Biochemist: The target is a MarR family transcriptional regulator.

Target sequence: MKPQDIVVLAKLIVTGDEDYTQMVLSETLHLSQSEISNSLARSVYSGLLINNGKQVNRQPFFDFIQFGLRVVFPQKPGPIVRGIPTAHSAPPLVDSILGASTYVWPYAKGRARGESIAPLYPTVPKATLLNGEFYEMLALIDAVRVGRNREKNLALEHLEKRIL

Starting minibinder sequence: SEIKRLQEEAKSKDLKKRYKALVKLAELEQKIAKNNNQKDELEELEKILKNVKKTGSKDKEKLNEALSALNIAYGTLKGAIAESKKEKEKQ

In silico complex, binder last:
């Protein structure tokens, strides 16, 4: 598994499993068609994609986010930079989490300032500008990856409804 | 309360319902944030709200792009307000 595999699987859930083409995934995620093909093949091999690569295996994907994501792809907050809010600093959690420091994906054109969180893949901030549902999904996943117990648990409540 | 209701609607699977709720939440937050010295963030949110209202619900891709811009501006403003409150408490 590579970190972009999580990004691809999240995109499939948001857009509907059966409505994708590899070209559309490549364009919207800013990954080469070769990398999209390799990512899908890895997820078919691991059982995260089923039905001939047309359907996300939602329960195992959610279980990986809940139990595996933080230890396989860890991230600690870095220096204050400009970027796009992520994790608890983005909707939907931003209304529920009070008093926490702002976390951002570094992004030169971003207007928010906060502690830097390296995205799961470098193209994530740009890809989320195209789709607000995708932005929310990846921010929730980041809240599980980098958040404290309260942020993580609230994010998992939202992700359960969106993934399962 | 109206804010709580809108926050629940902003979580809807119905994209148009989420969009409408977030527009209203952002408008309410502008009124609340006036006195918190977040001029740059408020100006950006106003710009985004104007563009979003012109776009309407014409197609799903444009609505999702507008939702992304609004989500980012809203999160940015909320973060700036929270940081301002922390600075006042330290003084």
């Amino acid at each position: 598994m590579k970190p972009q595999d999580i990004v691809v699987l999240a995109k499939l859930i948001v857009t509907g499993d059966e409505d994708y083409t590899q070209m559309v995934l490549s364009e919207t995620l800013h990954l080469s068609q070769s990398e999209i093909s390799n990512s899908l093949a890895r997820s078919v091999y691991s059982g995260l994609l089923i039905n001939n690569g047309k359907q996300v295996n939602r329960q195992p994907f959610f279980d990986f986010i809940q139990f595996g994501l933080r230890v396989v792809f860890p991230q600690k907050p870095g220096p204050i930079v400009r970027g796009i809010p992520t994790a608890h600093s983005a909707p939907p959690l931003v209304d529920s989490i009070l008093g926490a420091s702002t976390y951002v994906w570094p992004y030169a054109k971003g207007r928010a300032r906060g502690e830097s969180i390296a995205p799961l893949y470098p193209t994530v901030p740009k890809a989320t500008l195209l789709n607000g549902e995708f932005y929310e999904m990846l921010a929730l996943i980041d809240a599980v990856r980098v958040g404290r117990n309260r942020e993580k648990n609230l994010a998992l409540e939202h992700l359960e409804k969106r993934i399962l | 309360s109206e804010i709580k209701r809108l926050q629940e609607e902003a979580k809807s699977k119905d994209l148009k319902k989420r969009y409408k709720a977030l527009v209203k939440l952002a408008e309410l937050e502008q009124k609340i944030a006036k006195n918190n010295n977040q001029k740059d963030e408020l100006e950006e949110l106003e710009k985004i709200l104007k563009n979003v209202k012109k776009t309407g619900s014409k197609d799903k891709e444009k609505l999702n792009e507008a939702l992304s811009a609004l989500n980012i501006a809203y999160g940015t403003l909320k973060g700036a307000i929270a940081e301002s409150k922390k600075e006042k408490e330290k003084q």

Structural biologist: The structures and binding changes we discuss are computational predictions, not experimental observations.

Biochemist: What happens with Glu65→Met + Asn71→Tyr + Thr76→Met, all in the binder's fourth helix?

Structural biologist: That variant is predicted to bind far more weakly, so the starting design remains the parent. Originally, Glu65 rests against the target's Leu130, and Thr76 against its Arg111 and Ala112. Asn71 fits against target Pro91 and Tyr135 while hydrogen-bonding to Glu136. Tyrosine may be too bulky there, but the variant cannot be placed reliably, and no single substitution can be blamed.

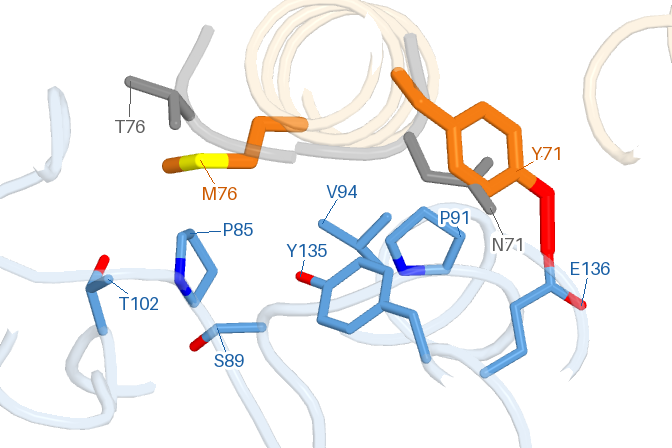
Asn71→Tyr + Thr76→Met near target Pro91, Tyr135 and Glu136, with old side chains gray, new ones orange and target residues blue. Here and below, any dashes link polar atoms that lie close in one sampled model; some don't hold up in repeat predictions, and the text doesn't count them.

Biochemist: And Lys11→Gln + Glu44→Tyr, in the first and third helices?

Structural biologist: This pair is superior by the score and becomes the parent. Lys11 lay against target His158; Gln11 hydrogen-bonds to it and also meets Pro92. Tyr44 still contacts target Arg111, though without glutamate's salt bridge. Elsewhere, binder Lys47 comes near that same positively charged arginine, and binder Leu67 loses contact with target Gly132. The new hydrogen bond or an aromatic ring beside arginine could outweigh those costs, but their contributions cannot be separated.

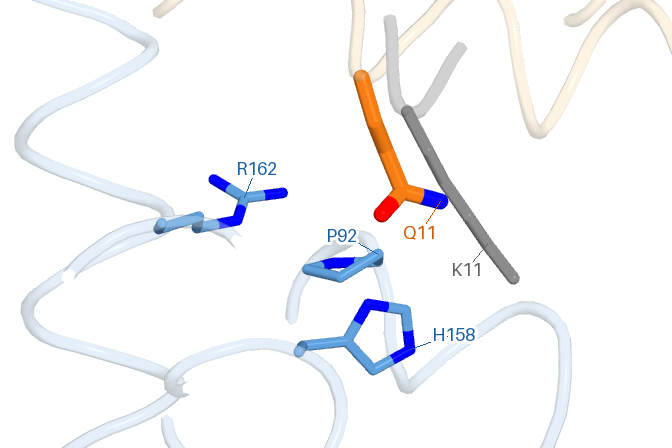
Lys11→Gln with target Pro92, His158 and Arg162.

Biochemist: What does Asn64→Gln do in the fourth helix?

Structural biologist: It is predicted to destabilize the complex greatly, and is dropped. Asn64 touches target Asn131 and forms a backbone-to-backbone hydrogen bond with Gly132. Glutamine keeps the amide and adds just one methylene, yet no dependable binding arrangement emerges. The contacts don't explain so large an effect.

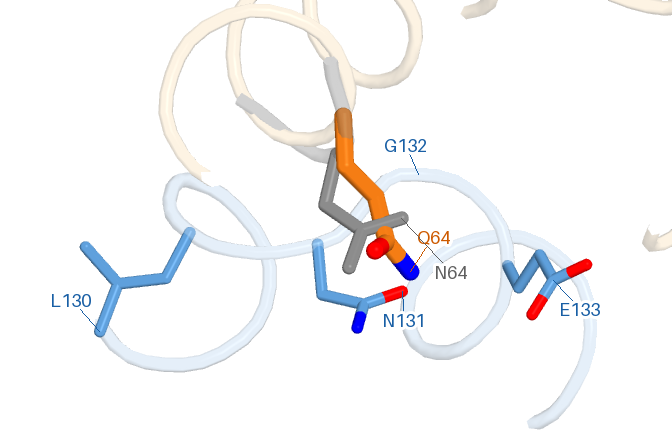
Asn64→Gln overlaid on the parent's pose, beside target Asn131 and Gly132.

Biochemist: How about Glu65→Leu + Glu83→His + Lys86→Leu along the same helix?

Structural biologist: This step is far inferior by the score, so the parent stays. Glu65 contacts target Leu130, with a hydrogen bond between their backbones, while Glu83 and Lys86 only graze the target loop around Ala100 and Ser101. Removing these charges may suit such partly exposed positions poorly, but the variant's placement is too uncertain to tell.

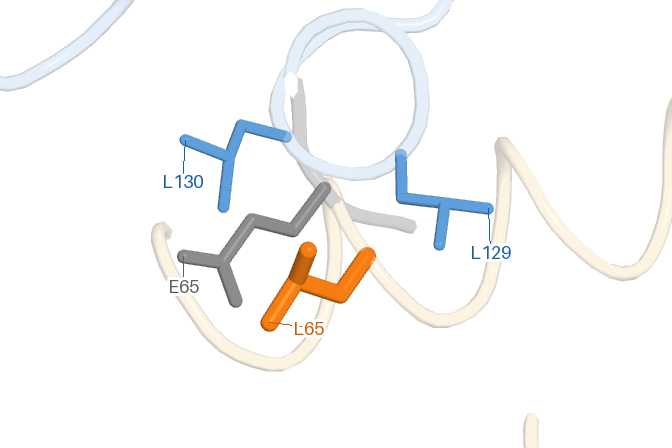
Glu65→Leu next to target Leu129 and Leu130.

Biochemist: What about Gly75→Ala, midway along that helix?

Structural biologist: It is predicted to bind much more tightly and is carried forward. Glycine scarcely reached the target's Pro85, Ser89, Pro91 and Val94. Alanine's methyl group now sits against both prolines, probably filling a small hydrophobic hollow, and alanine also favors a helix more than glycine does. The like-charge approach of binder Lys47 to target Arg111 disappears too.

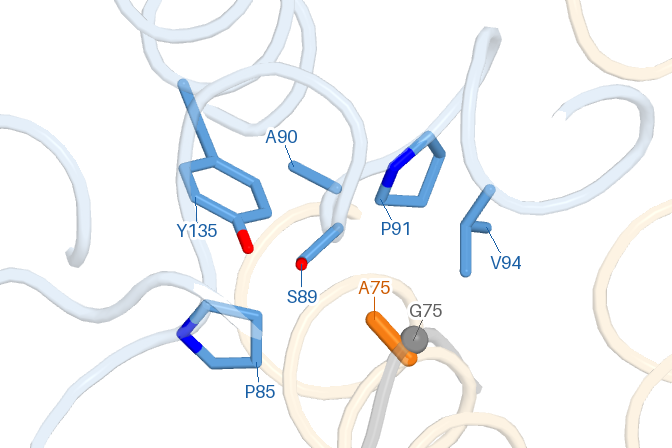
Gly75→Ala among target Pro85, Ser89, Pro91 and Val94.

Biochemist: How does Ser57→Lys + Asn64→Gln + Lys86→Arg fare?

Structural biologist: Together they are predicted to stabilize the complex, giving a new parent. Lys86 only brushed target Gly99 and Ser101, whereas Arg86 lies against Gly99 and hydrogen-bonds to the Leu98 backbone. That plausibly helps, although this step doesn't isolate it. Binder position 57, in a loop, has no persistent target contact before or after. Gln64 keeps asparagine's contacts, so its earlier penalty apparently depends on the surrounding sequence.

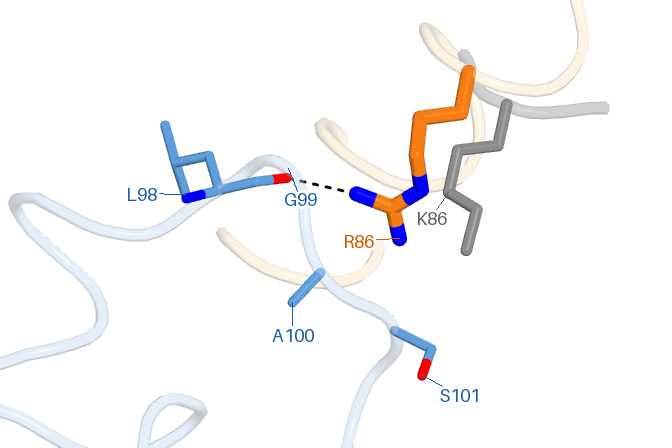
Lys86→Arg beside target Leu98, Gly99, Ala100 and Ser101.

Biochemist: What comes of Ala75→Gln?

Structural biologist: The variant is predicted to bind much more weakly, so alanine stays. No trustworthy pose is found. My inference is that the space by target Pro85 and Pro91 accepts a methyl group but not a long, polar side chain.

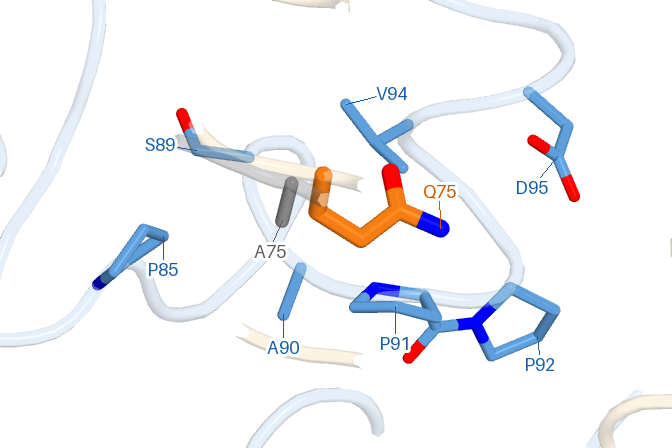
Ala75→Gln overlaid on the parent's pose, near target Pro85, Pro91 and Val94.

Biochemist: And Asn71→Gln, one helical turn earlier?

Structural biologist: It is about level by the score, and the parent keeps asparagine. Glutamine preserves the contacts with target Pro91 and Tyr135 and the hydrogen bond to Glu136. It also reaches target Gly132, with no evident benefit. Either amide seems able to do this job.

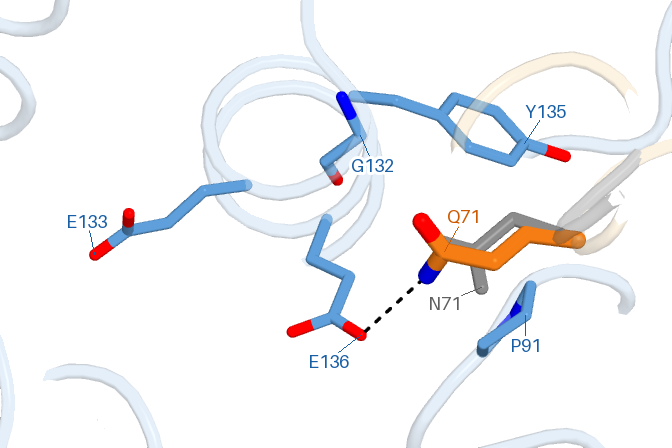
Asn71→Gln with target Pro91, Gly132, Tyr135 and Glu136.

Biochemist: What is the result of Ala26→Ser + Ser68→Gly + Asn71→Ser?

Structural biologist: It is inferior by the score and is not kept. Ser68, in the fourth helix, hydrogen-bonds to the target's Thr128 backbone and touches Leu129 and Asn131; glycine merely skims Gly132. Ser71 retains target Tyr135 but loses Pro91 and Glu136. Position 26, in the second helix, has no lasting target contact either way.

Elsewhere, binder Gln64 loses its contacts, and target Glu133 rests against binder Lys13 instead of Arg18. The shorter side chains at 68 and 71 probably loosen this patch, though their shares are unknown.

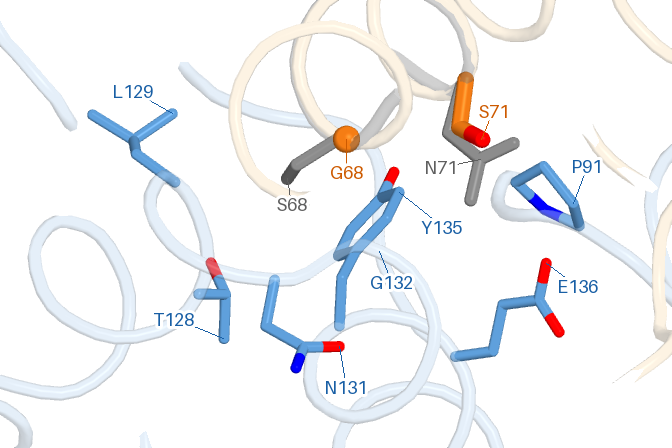
Ser68→Gly + Asn71→Ser near target Pro91, Thr128, Tyr135 and Glu136.

Biochemist: What about Glu61→Asp + Ser68→Met + Ala75→Leu, all in the fourth helix?

Structural biologist: These are predicted to destabilize the complex severely, leaving the parent unchanged. Glu61 hardly reaches target Leu130, so I suspect the others. Methionine lacks serine's hydroxyl for bonding to the target backbone, and leucine may overfill the space by the target's prolines. Without a reliable structure, that remains conjecture.

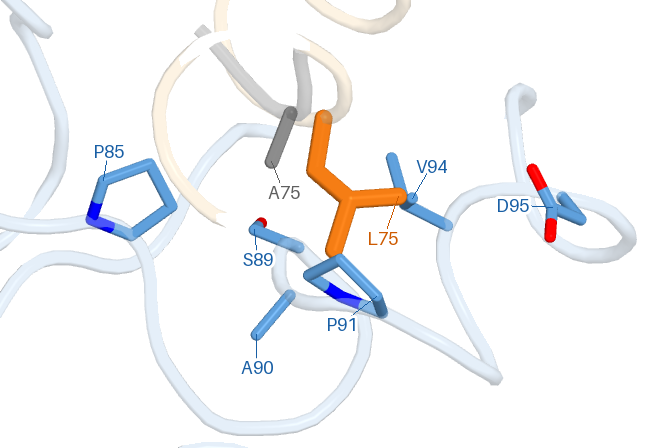
Ala75→Leu overlaid on the parent's pose, beside target Pro85, Pro91 and Val94.

Biochemist: And Gln7→Asp + Lys13→Met + Ser68→Ile?

Structural biologist: By the score, that is far inferior, and it is discarded. In the parent, Gln7 in the first helix touches target Asp95, and Lys13 in a loop forms a salt bridge with target Glu133. Aspartate could repel Asp95, methionine cannot form the bridge, and isoleucine could crowd the target backbone near Thr128. Any of these might matter, since the variant's contacts are unresolved.

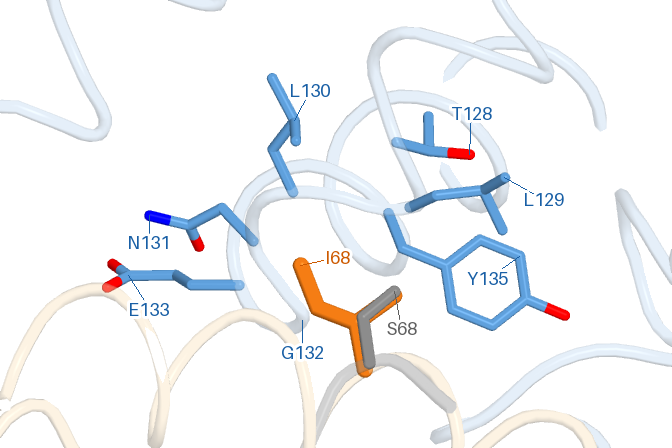
Ser68→Ile overlaid on the parent's pose, near target Thr128, Leu129 and Asn131.

Biochemist: What does Arg18→Met do in the second helix?

Structural biologist: Predicted binding is essentially unchanged, and arginine stays. Arg18 contacts target Glu133 and forms a salt bridge with Glu136, while methionine makes no consistent contact. Meanwhile, binder Gln7 shifts from target Asp95 to Pro91. Binder Gln11 leaves target Pro92 and His158 to touch Glu133 and hydrogen-bond to Glu136, which may compensate for the missing arginine.

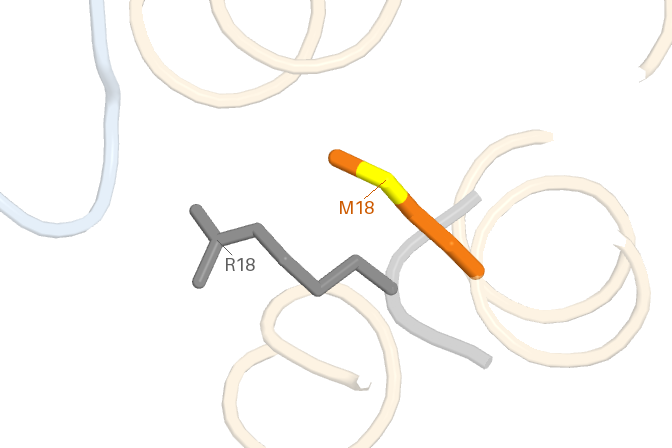
Arg18→Met, with the parent overlaid on the variant's pose and no target residue near enough to draw.

Biochemist: How about Lys78→Asn in the fourth helix?

Structural biologist: This substitution alone is predicted to destabilize the complex greatly, so lysine is retained. Lys78 stretches across target Val94, Asp95 and Leu98, offering a hydrocarbon stem to the nonpolar residues and a positive charge near the aspartate. Short, neutral asparagine presumably cannot do the same, though it yields no convincing pose to inspect.

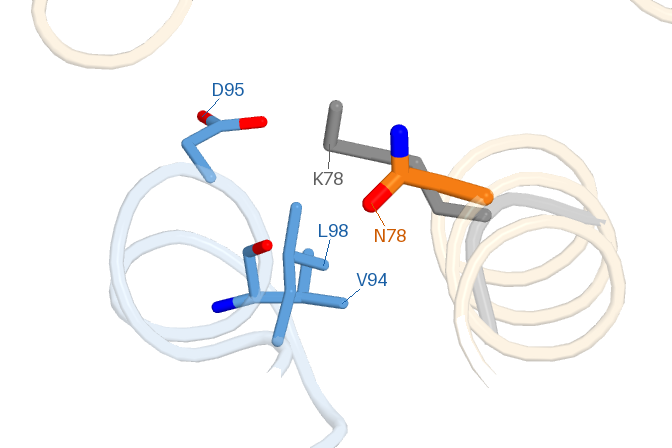
Lys78→Asn overlaid on the parent's pose, with target Val94, Asp95 and Leu98.

Biochemist: What happens with Gln7→Met + Ile72→Arg + Tyr74→Ile?

Structural biologist: The design is predicted to bind far more weakly and is set aside. In the parent's fourth helix, Ile72 nestles against target Ile84 and Tyr135, and Tyr74 hydrogen-bonds to target Asp95, which binder Gln7 also touches. Arginine would bring charge into a hydrophobic patch, while the other substitutions remove polar groups beside Asp95. Both explanations are plausible, but no reliable complex emerges to distinguish them.

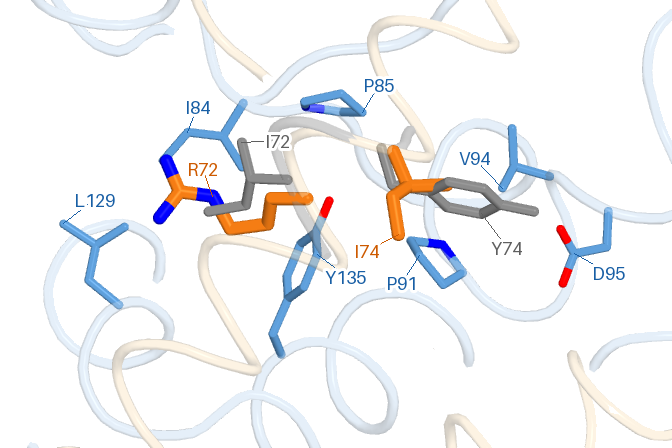
Ile72→Arg + Tyr74→Ile overlaid on the parent's pose, near target Ile84, Asp95 and Tyr135.

Biochemist: And Ile72→Leu + Ala75→Phe + Arg86→His?

Structural biologist: The combination is greatly inferior by the score, so the parent stands. With the binding geometry uncertain, I can only suggest causes. Phenylalanine may be too large beside target Pro85 and Pro91, leucine changes the shape presented to Ile84 and Tyr135, and histidine may not reach the target's Leu98 backbone.

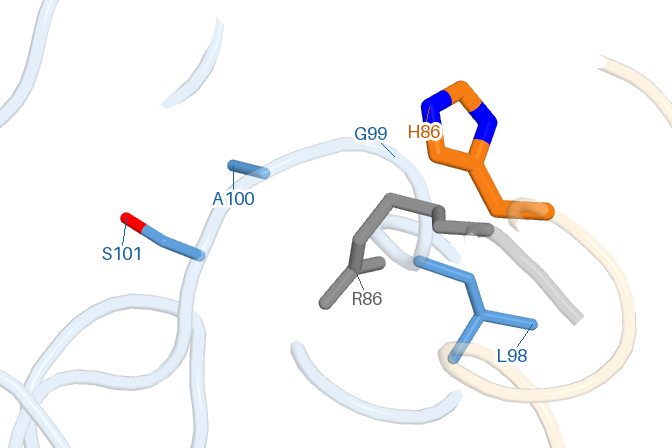
Arg86→His overlaid on the parent's pose, beside target Leu98 and Gly99.

Biochemist: How does Tyr44→Trp + Ala75→Met fare?

Structural biologist: This pair is predicted to bind much more weakly and is not adopted. Tryptophan enlarges the ring beside target Arg111, and methionine lengthens the side chain facing the target's prolines. The variant has no well-defined placement. Crowding at binder position 75 would fit the earlier steps, but tryptophan may contribute.

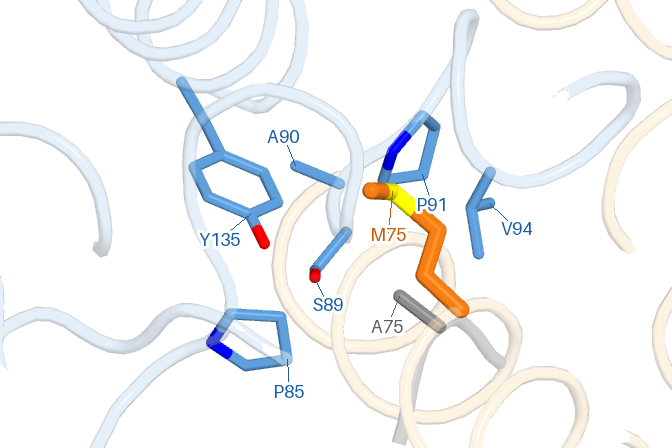
Ala75→Met overlaid on the parent's pose, among target Pro85, Pro91 and Tyr135.

Biochemist: Which design is best overall?

Structural biologist: The one carrying Lys11→Gln + Glu44→Tyr + Ser57→Lys + Asn64→Gln + Gly75→Ala + Lys86→Arg. It is far superior to the starting design by the score, and its interface is predicted with confidence.

Final sequence: SEIKRLQEEAQSKDLKKRYKALVKLAELEQKIAKNNNQKDELEYLEKILKNVKKTGKKDKEKLQEALSALNIAYATLKGAIAESKREKEKQ

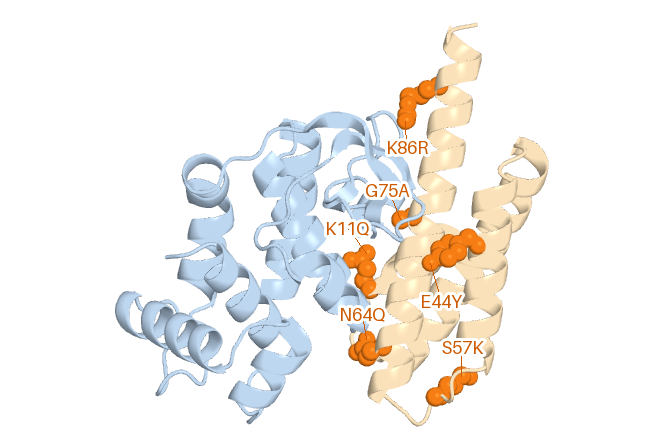
The whole final complex, with the target pale blue, the binder pale orange and side chains that differ from the start as orange spheres.

Biochemist: So what does this target want from a binder?

Structural biologist: The predictions favor an interface carried mainly by the binder's fourth helix. The clearest preferences are alanine at 75, against target Pro85 and Pro91, and a long lysine at 78, across target Val94, Asp95 and Leu98. At 71, either amide serves to hydrogen-bond to target Glu136.

Combined substitutions give more tentative support to a small hydroxyl at 68 for the target's Thr128 backbone, hydrophobic isoleucine at 72 for its Ile84 and Tyr135, tyrosine at 74 for its Asp95, and arginine at 86 for its Leu98 backbone. Outside that helix, binder Gln11 and Tyr44 are favored as a pair, while the Arg18 salt bridge appears dispensable.

The predictions argue against going larger than alanine at 75 or shortening Lys78 to asparagine and, less certainly, against bulk at 68, charge at 72, or trimming 68 and 71 together. Even a conservative substitution needs judging in context, as glutamine at 64 fares very differently alone and in the final sequence.